# Side-chain edits in a minibinder against segregation and condensation protein B

The target was bacterial segregation and condensation protein B.

Target sequence: MDNNIINTIEAILLGAGRPVRMSEVRSILASDGLSVELSDIKKSLNALEERYVETSLEIKEVASGYRLQIKDRHSTSLSHLWNDKTPRSSKALMETISIIAYKQPVTRGDIEDIRGVTVSTKIIRSLLERNWIKLSGYREVPGRPALYVTTKDFLDDLNLKSISELPDLPDVSETNDIDLLSQVV

Starting binder sequence: MSWEEYYKKARRLAIKKGSLLIAEAVSIDYLLMKLKGYSPESFFKWIKKNPFGDGEEEEDEDEEE

Structure prediction before any mutation:
């Protein structure tokens, strides 16, 4: 593998400020007159992962592609830079996005049925403005309510490749750990 | 205690208090708070403080001190 190509891919990921798909990397390299196959780009990404093993950095694949990011173990130290004082999202917003994430596609009425309370228009608008949800279509019932699904931006912000990586729902096997939790300080 | 241990503890507390929905919300909070660099203890304290969305937030979270 040409080390110049590996370093150029590194520069693309560092400079993009967002995840980049391998096809986009190929396009950018082709604009520079470098014709590489996706398999060579994958090999270069693997070489970069190896380069970063002993560092604070990692290559992460999320829903929108690959990005260079700081390893999770440094997150507590970095939080001091951002001066985050409190979790920002209300419980109502978190419950709403969770219903959409786990049960999508859903209507506002579906969300209200599950929560047992009205879902405010402001919450739906906030999720749309964050680009965490989008309109997927309409349900064929009276009123034709909008169906909502999560987006790739939602997955990227959760550091996930796909919706299937969301934590699985609890099952009966986890009840055995409850006794252990009662013993933990 | 590790993030995973506190996450599992918070999730079980949500199930015990009666809602799979709350357990799902706890899972999303876990992912976001871990990424933002909160400690696992702060996450669990946050979940315990107002774990289940009764809708009665004490005041606007944006209020200045």
């Amino acid at each position: 593998m040409d080390n110049n190509i590996i370093n150029t891919i590194e520069a693309i990921l560092l400079g993009a400020g967002r995840p980049v798909r391998m096809s986009e990397v190929r396009s950018i390299l082709a604009s520079d007159g470098l014709s590489v196959e996706l398999s060579d780009i994958k090999k270069s990404l693997n070489a970069l992962e190896e380069r970063y093993v002993e560092t604070s950095l990692e290559i992460k694949e999320v829903a929108s592609g690959y990005r260079l990011q700081i390893k999770d173990r440094h997150s507590t130290s970095l939080s001091h830079l951002w001066n985050d004082k409190t979790p920002r999202s209300s419980k109502a917003l978190m419950e709403t996005i969770s219903i959409i994430a786990y049960k999508q596609p859903v209507t506002r009425g579906d969300i209200e049925d599950i929560r047992g309370v009205t879902v405010s228009t402001k919450i739906i608008r906030s999720l749309l403005e964050r680009n965490w949800i989008k309109l997927s279509g309409y349900r064929e019932v009276p009123g034709r309510p909008a169906l909502y699904v999560t987006t790739k931006d939602f997955l990227d912000d959760l550091n996930l490749k796909s919706i299937s990586e969301l934590p699985d729902l609890p099952d009966v096997s986890e009840t055995n750990d409850i006794d252990l939790l009662s013993q933990v300080v | 205690m590790s993030w995973e241990e506190y996450y599992k503890k918070a999730r079980r507390l949500a199930i015990k208090k009666g809602s799979l929905l709350i357990a799902e919300a706890v899972s999303i909070d876990y992912l976001l708070m871990k990424l933002k660099g909160y400690s696992p203890e702060s996450f669990f304290k946050w979940i315990k403080k107002n774990p289940f969305g009764d809708g009665e937030e004490e005041e606007d979270e944006d209020e200045e001190e």

Every structure and outcome described here was predicted by computer, and none was measured in an experiment.

## The second helix and the acidic tail

Step 1 was A25V, in the binder's second helix, and it outperformed the starting design in silico. The alanine had rested against target E95. Valine kept that contact and also reached target M94. Its extra methyl groups probably filled some spare room against the target helix, giving the methionine a nonpolar partner. A25V was carried forward, and this variant became the incumbent, meaning the best design so far and the base for the next edit.

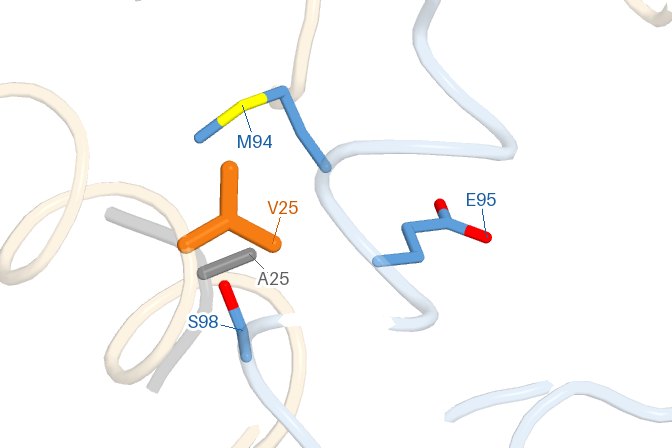
A25V, with the old side chain in gray, the new one in orange, and target M94, E95 and S98 in blue. Only one of the repeated predictions is pictured each time, with dashes for its possible hydrogen bonds; the discussion ignores those that don't recur across predictions.

Step 2, D60S in the binder's acidic C-terminal tail, came out level with the incumbent. The aspartate had only grazed target S90 and A92, and the serine had no lasting partner, although the binder's modelled position moved. There seems to have been little interaction to lose. The edit was not kept.

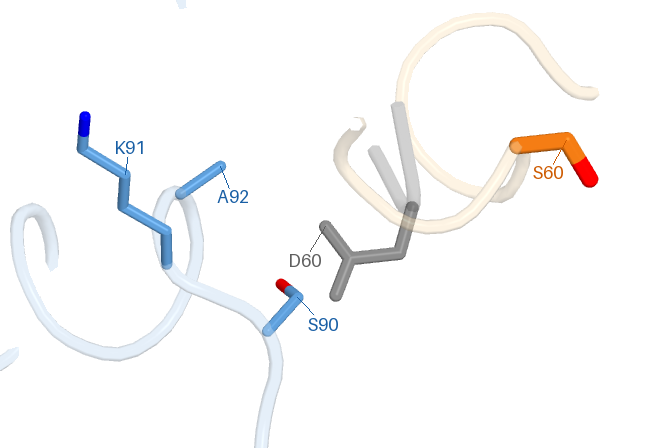
D60S, shown with target S90, K91 and A92.

With D29Y in step 3, the design underperformed the incumbent in silico by a wide margin. In the incumbent, this second-helix aspartate made only glancing contact with target M94, yet the tyrosine variant could not be placed reliably on the target. So faint a contact does not explain the loss. The ring may have been too bulky, or the negative charge may have mattered near the target's basic residues. D29 stayed.

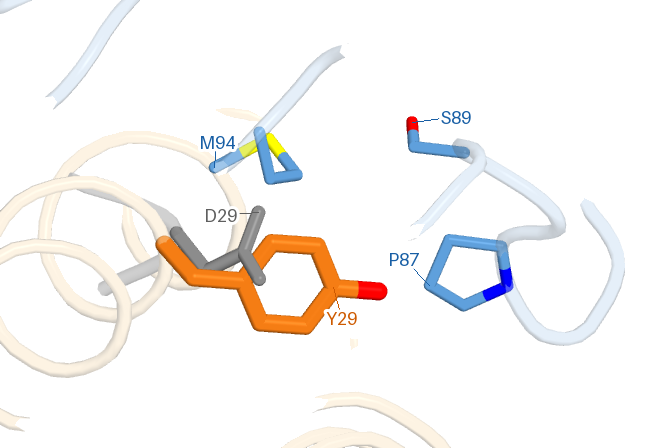
D29Y, shown with target P87, S89 and M94.

Step 4 made L21T, near the start of the second helix, and it underperformed in silico. Leucine had lain against target E95, I99 and R115. Threonine held on to I99 and met target I114, but gave up the other contacts. The binder also shifted, separating its L20 from target L169. A short, polar side chain probably could not span this patch as leucine had, and the edit was dropped.

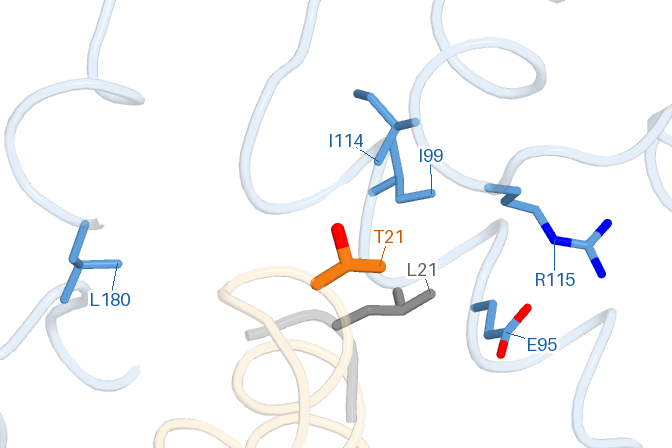
L21T among target E95, I99, I114, R115 and L180.

In step 5, V25P heavily underperformed the incumbent in silico. Where valine had sat against target M94 and E95, proline left the complex with no dependable predicted arrangement. Proline lacks the amide hydrogen needed for helical hydrogen bonding, so in mid-helix it probably distorted the binding surface. Added carbon at this position apparently helped only if the backbone stayed intact. V25 was retained.

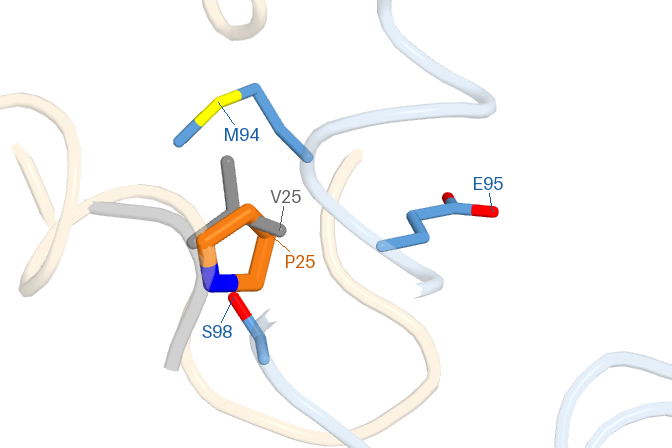
V25P beside target M94, E95 and S98.

Step 6 returned to the tail with D62E, which tied with the incumbent. The aspartate had no persistent contact, whereas the glutamate, longer by a methylene, reached target K122. An acid suits a lysine neighbor, but pinning down a flexible tail costs freedom of motion, which may have cancelled any benefit. The incumbent stood.

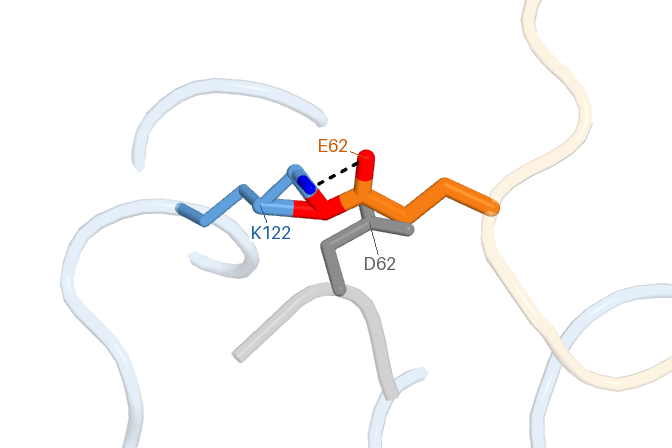
D62E with target K122, the old binder superimposed on the new pose.

Step 7, E24K, reversed a charge on the second helix and made no appreciable difference in silico. Glutamate had formed a salt bridge with target K103 while leaning on target Y102 and L169. Lysine lost the bridge but still touched the same residues. As the binder moved, its R12 met target V184 and its L20 left target L169. Tolerance of the opposite charge suggested that the bridge was worth little overall, and that the carbon stem common to both side chains did the useful work. The edit was not adopted.

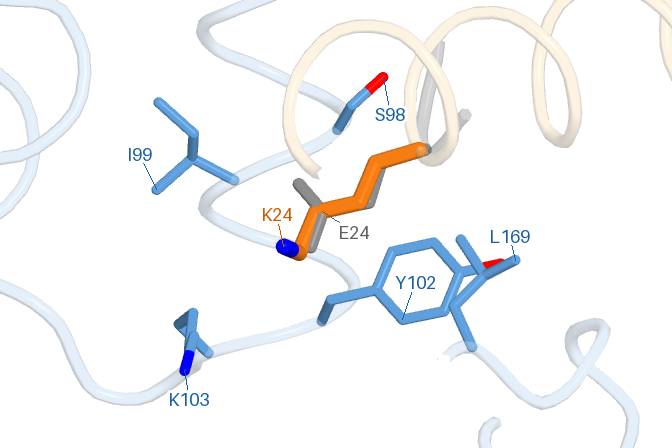
E24K among target S98, I99, Y102, K103 and L169.

E63S, in step 8, performed on a par with the incumbent. This tail glutamate had no stable partner. In a shifted pose, the serine variant formed a backbone hydrogen bond with target K122. A bond from a mobile, exposed segment may do little more than replace one to water, which would fit the flat outcome. E63 remained.

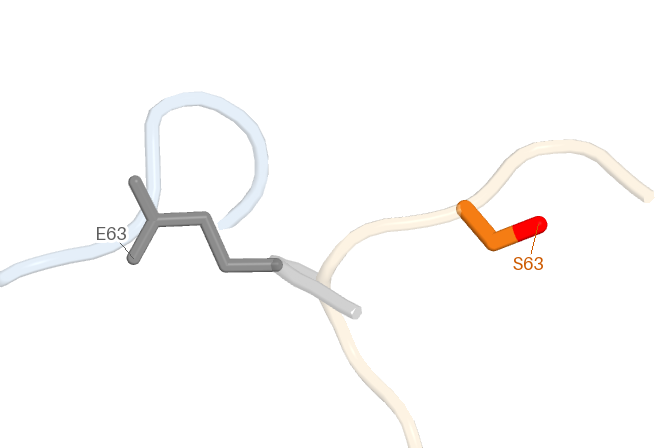
E63S, with the old binder overlaid on the new pose and no target residue near enough to draw.

Step 9 tried D29V on the second helix, and the variant underperformed severely in silico. The aspartate's light touch on target M94 gave way to a model with no trustworthy binding position. Valine is far smaller than tyrosine, so bulk alone could not account for both losses at this site. Both edits removed the carboxylate, making a need for charge or polarity the simpler inference, though the incumbent's contacts did not show why. The edit was discarded.

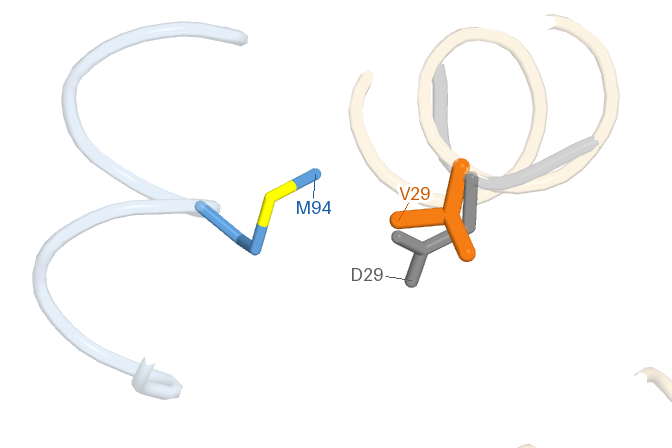
D29V with target M94, the variant superimposed on the earlier design's pose.

In step 10, E61V neither outperformed nor underperformed the incumbent in silico. The glutamate had made no consistent contact, and the valine merely brushed target R88 and S90 as the pose changed. Like the earlier tail edits, it suggested that individual side chains here contributed little. It was left out.

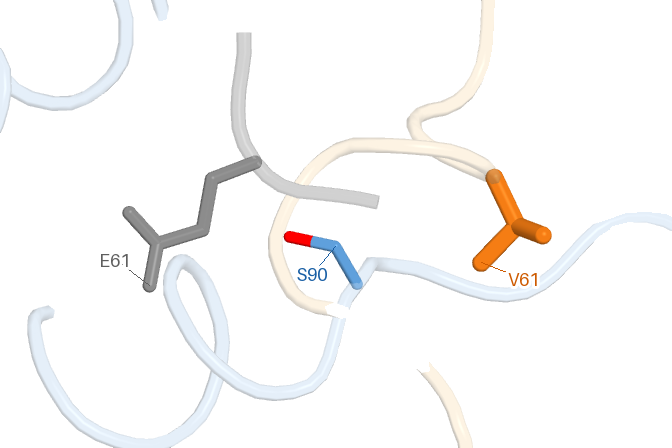
E61V with target S90, the old binder overlaid on the new pose.

## Around the target's L169

Step 11 placed R11Y in the binder's first helix, where it underperformed the incumbent in silico. Arginine had donated a hydrogen bond to the backbone of target D168. Tyrosine instead lay along target L169, P170 and V172. The binder resettled, bringing its Y7 onto target P170 and its Y30 and L31 onto target P167, while its L20 lost target L169.

The added nonpolar contact was evidently not enough. The arginine's directional bond may have held this target loop in a favorable position that the new packing could not reproduce. R11 was kept.

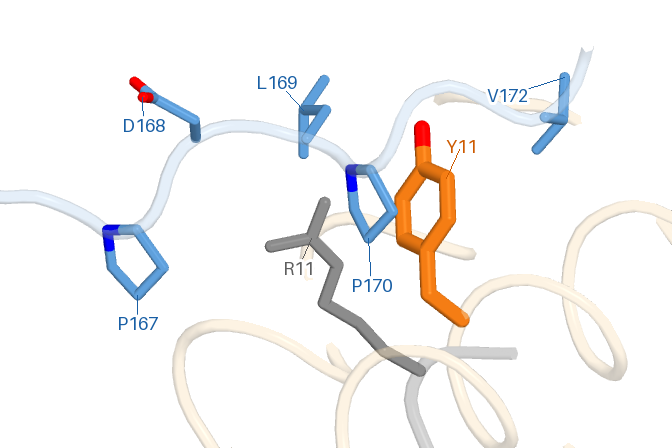
R11Y alongside target P167, D168, L169, P170 and V172.

Step 12 was E24M, which outperformed the incumbent in silico by a large margin. Methionine gave up the salt bridge to target K103 but still lay against that lysine, kept target Y102 and L169, and added target S98 and I99. The pose adjusted as well. Binder W3 gained a hydrogen bond to target S75, binder I28 reached target F154, and binder D29 formed a salt bridge with target R88, while binder L21 lost target R115.

Taken with E24K, this suggested a mostly hydrophobic pocket, despite the lysine at its edge. Either charge was about equally acceptable, but a flexible, uncharged chain could probably settle in without the cost of stripping water from an ion. The new incumbent carried A25V/E24M.

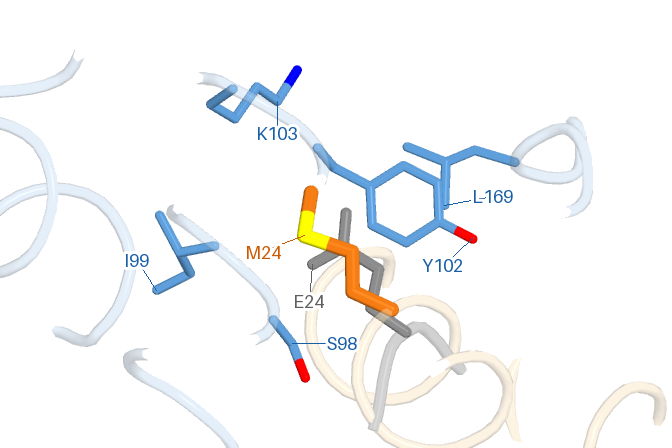
E24M among target S98, I99, Y102, K103 and L169.

## The connecting loop and the face around the target's K91 and M94

G37S, in step 13, greatly underperformed the new incumbent in silico. The glycine, in the loop after the binder's second helix, had shared a main-chain hydrogen bond with target S79. Serine touched target S75 instead, and binder Y38 picked up target Q69 and D72, plus a backbone bond to target I70. The shift came at the second helix's expense: binder I28, L32 and M33 lost target F154, D157 and R88, respectively. Glycine allows backbone angles that are awkward for other residues, and this turn probably needed them. The edit was rejected.

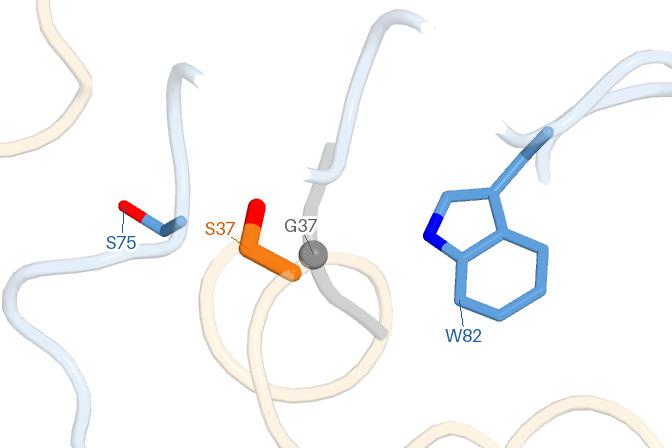
G37S, shown with target S75 and W82.

Step 14 introduced W46M in the third helix and underperformed sharply in silico. Tryptophan had covered target R88, K91 and M94, whereas methionine retained only R88. In the altered pose, binder L35 gained target L158, but binder A23, I28 and L32 parted from target P170, F154 and D157, respectively. A broad indole ring suits both methionine and the long side chains of arginine and lysine, and a thin chain probably could not brace that surface. W46 stayed.

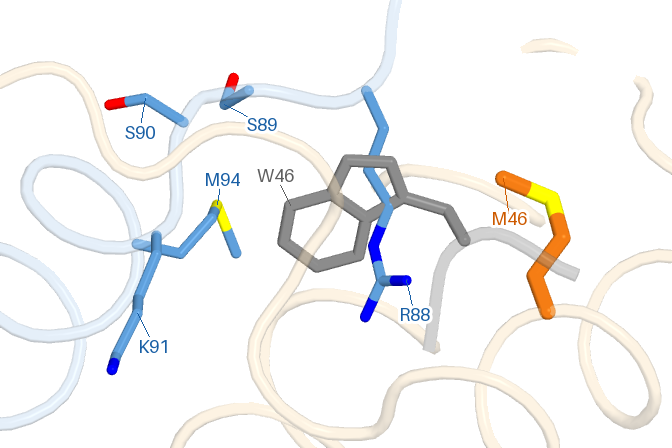
W46M beside target R88, S89, S90, K91 and M94.

In step 15, P51Y, further along the third helix, outperformed the incumbent in silico. Proline had only skimmed target K91. Tyrosine settled against both K91 and target E95, and formed a hydrogen bond with the glutamate. This charged patch seems to have suited a side chain offering a flat ring and a polar tip. Removing a helical proline may also have helped, though no variant separated the two effects. The incumbent became A25V/E24M/P51Y.

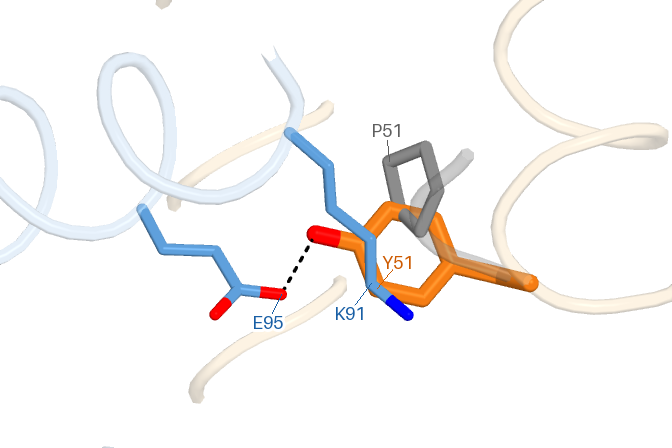
P51Y beside target K91 and E95.

Step 16, I28V in the middle of the second helix, roughly matched the incumbent. Isoleucine had contacted target M94, S98, Y102 and F154. Valine, shorter by a carbon, kept M94 and S98 but no longer reached the aromatic rings. Binder Y7 gained contact with target P167, which may have compensated, or the deeper contacts may simply have mattered little. The incumbent kept I28.

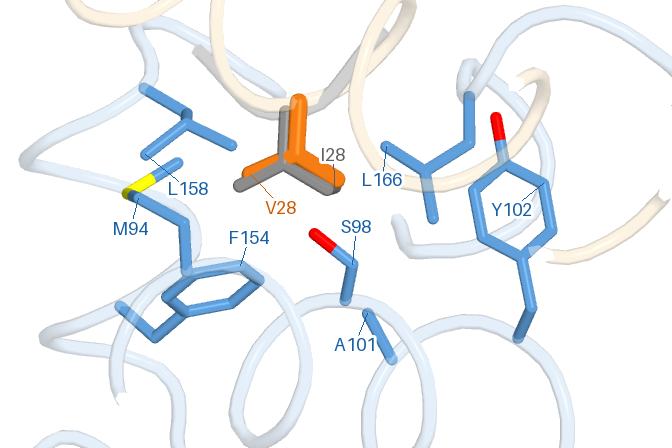
I28V among target M94, S98, A101, Y102, F154, L158 and L166.

## The whole interface

The best design overall was A25V/E24M/P51Y. It far outperformed the starting binder in silico, and its interface was predicted with confidence.

Final binder sequence: MSWEEYYKKARRLAIKKGSLLIAMVVSIDYLLMKLKGYSPESFFKWIKKNYFGDGEEEEDEDEEE

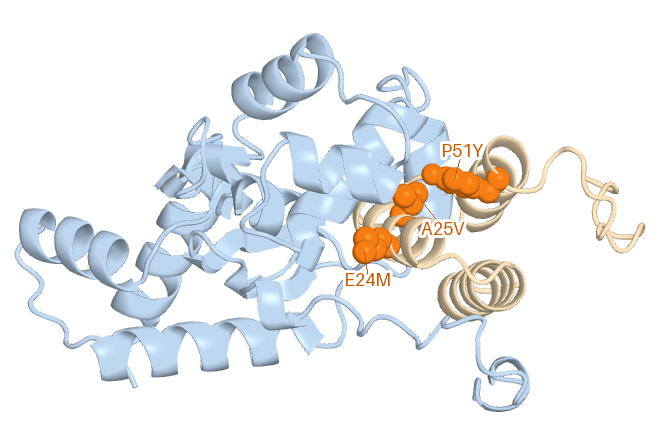
The final complex, with the target in pale blue, the binder in pale orange, and the side chains changed by A25V/E24M/P51Y as orange spheres.

The predictions favored a binder whose second helix presented a largely nonpolar face to the target helix spanning M94 to K103. On the binder, that meant leucine's reach at 21, a long uncharged side chain such as methionine at 24, a compact valine at 25, and either isoleucine or valine at 28. Binder position 29 was the exception. It favored aspartate, which paired with target R88 in the final model.

Around that core, the predictions favored aromatic side chains at binder 46 and 51, with tryptophan covering target R88, K91 and M94 and tyrosine bonding to target E95. They also favored arginine at binder 11, to hold the backbone of target D168, and glycine in the turn at binder 37.

The binder edits to avoid, by these predictions, were proline at 25, a hydrophobic or aromatic replacement at 29, smaller side chains at 21 or 46, a side chain at 37, and trading the hydrogen bond at 11 for ring contacts. Single edits at tail positions 60 to 63 left predicted binding about the same, even when they added a contact. The computed gains all came from better-fitting side chains on the binder's helices.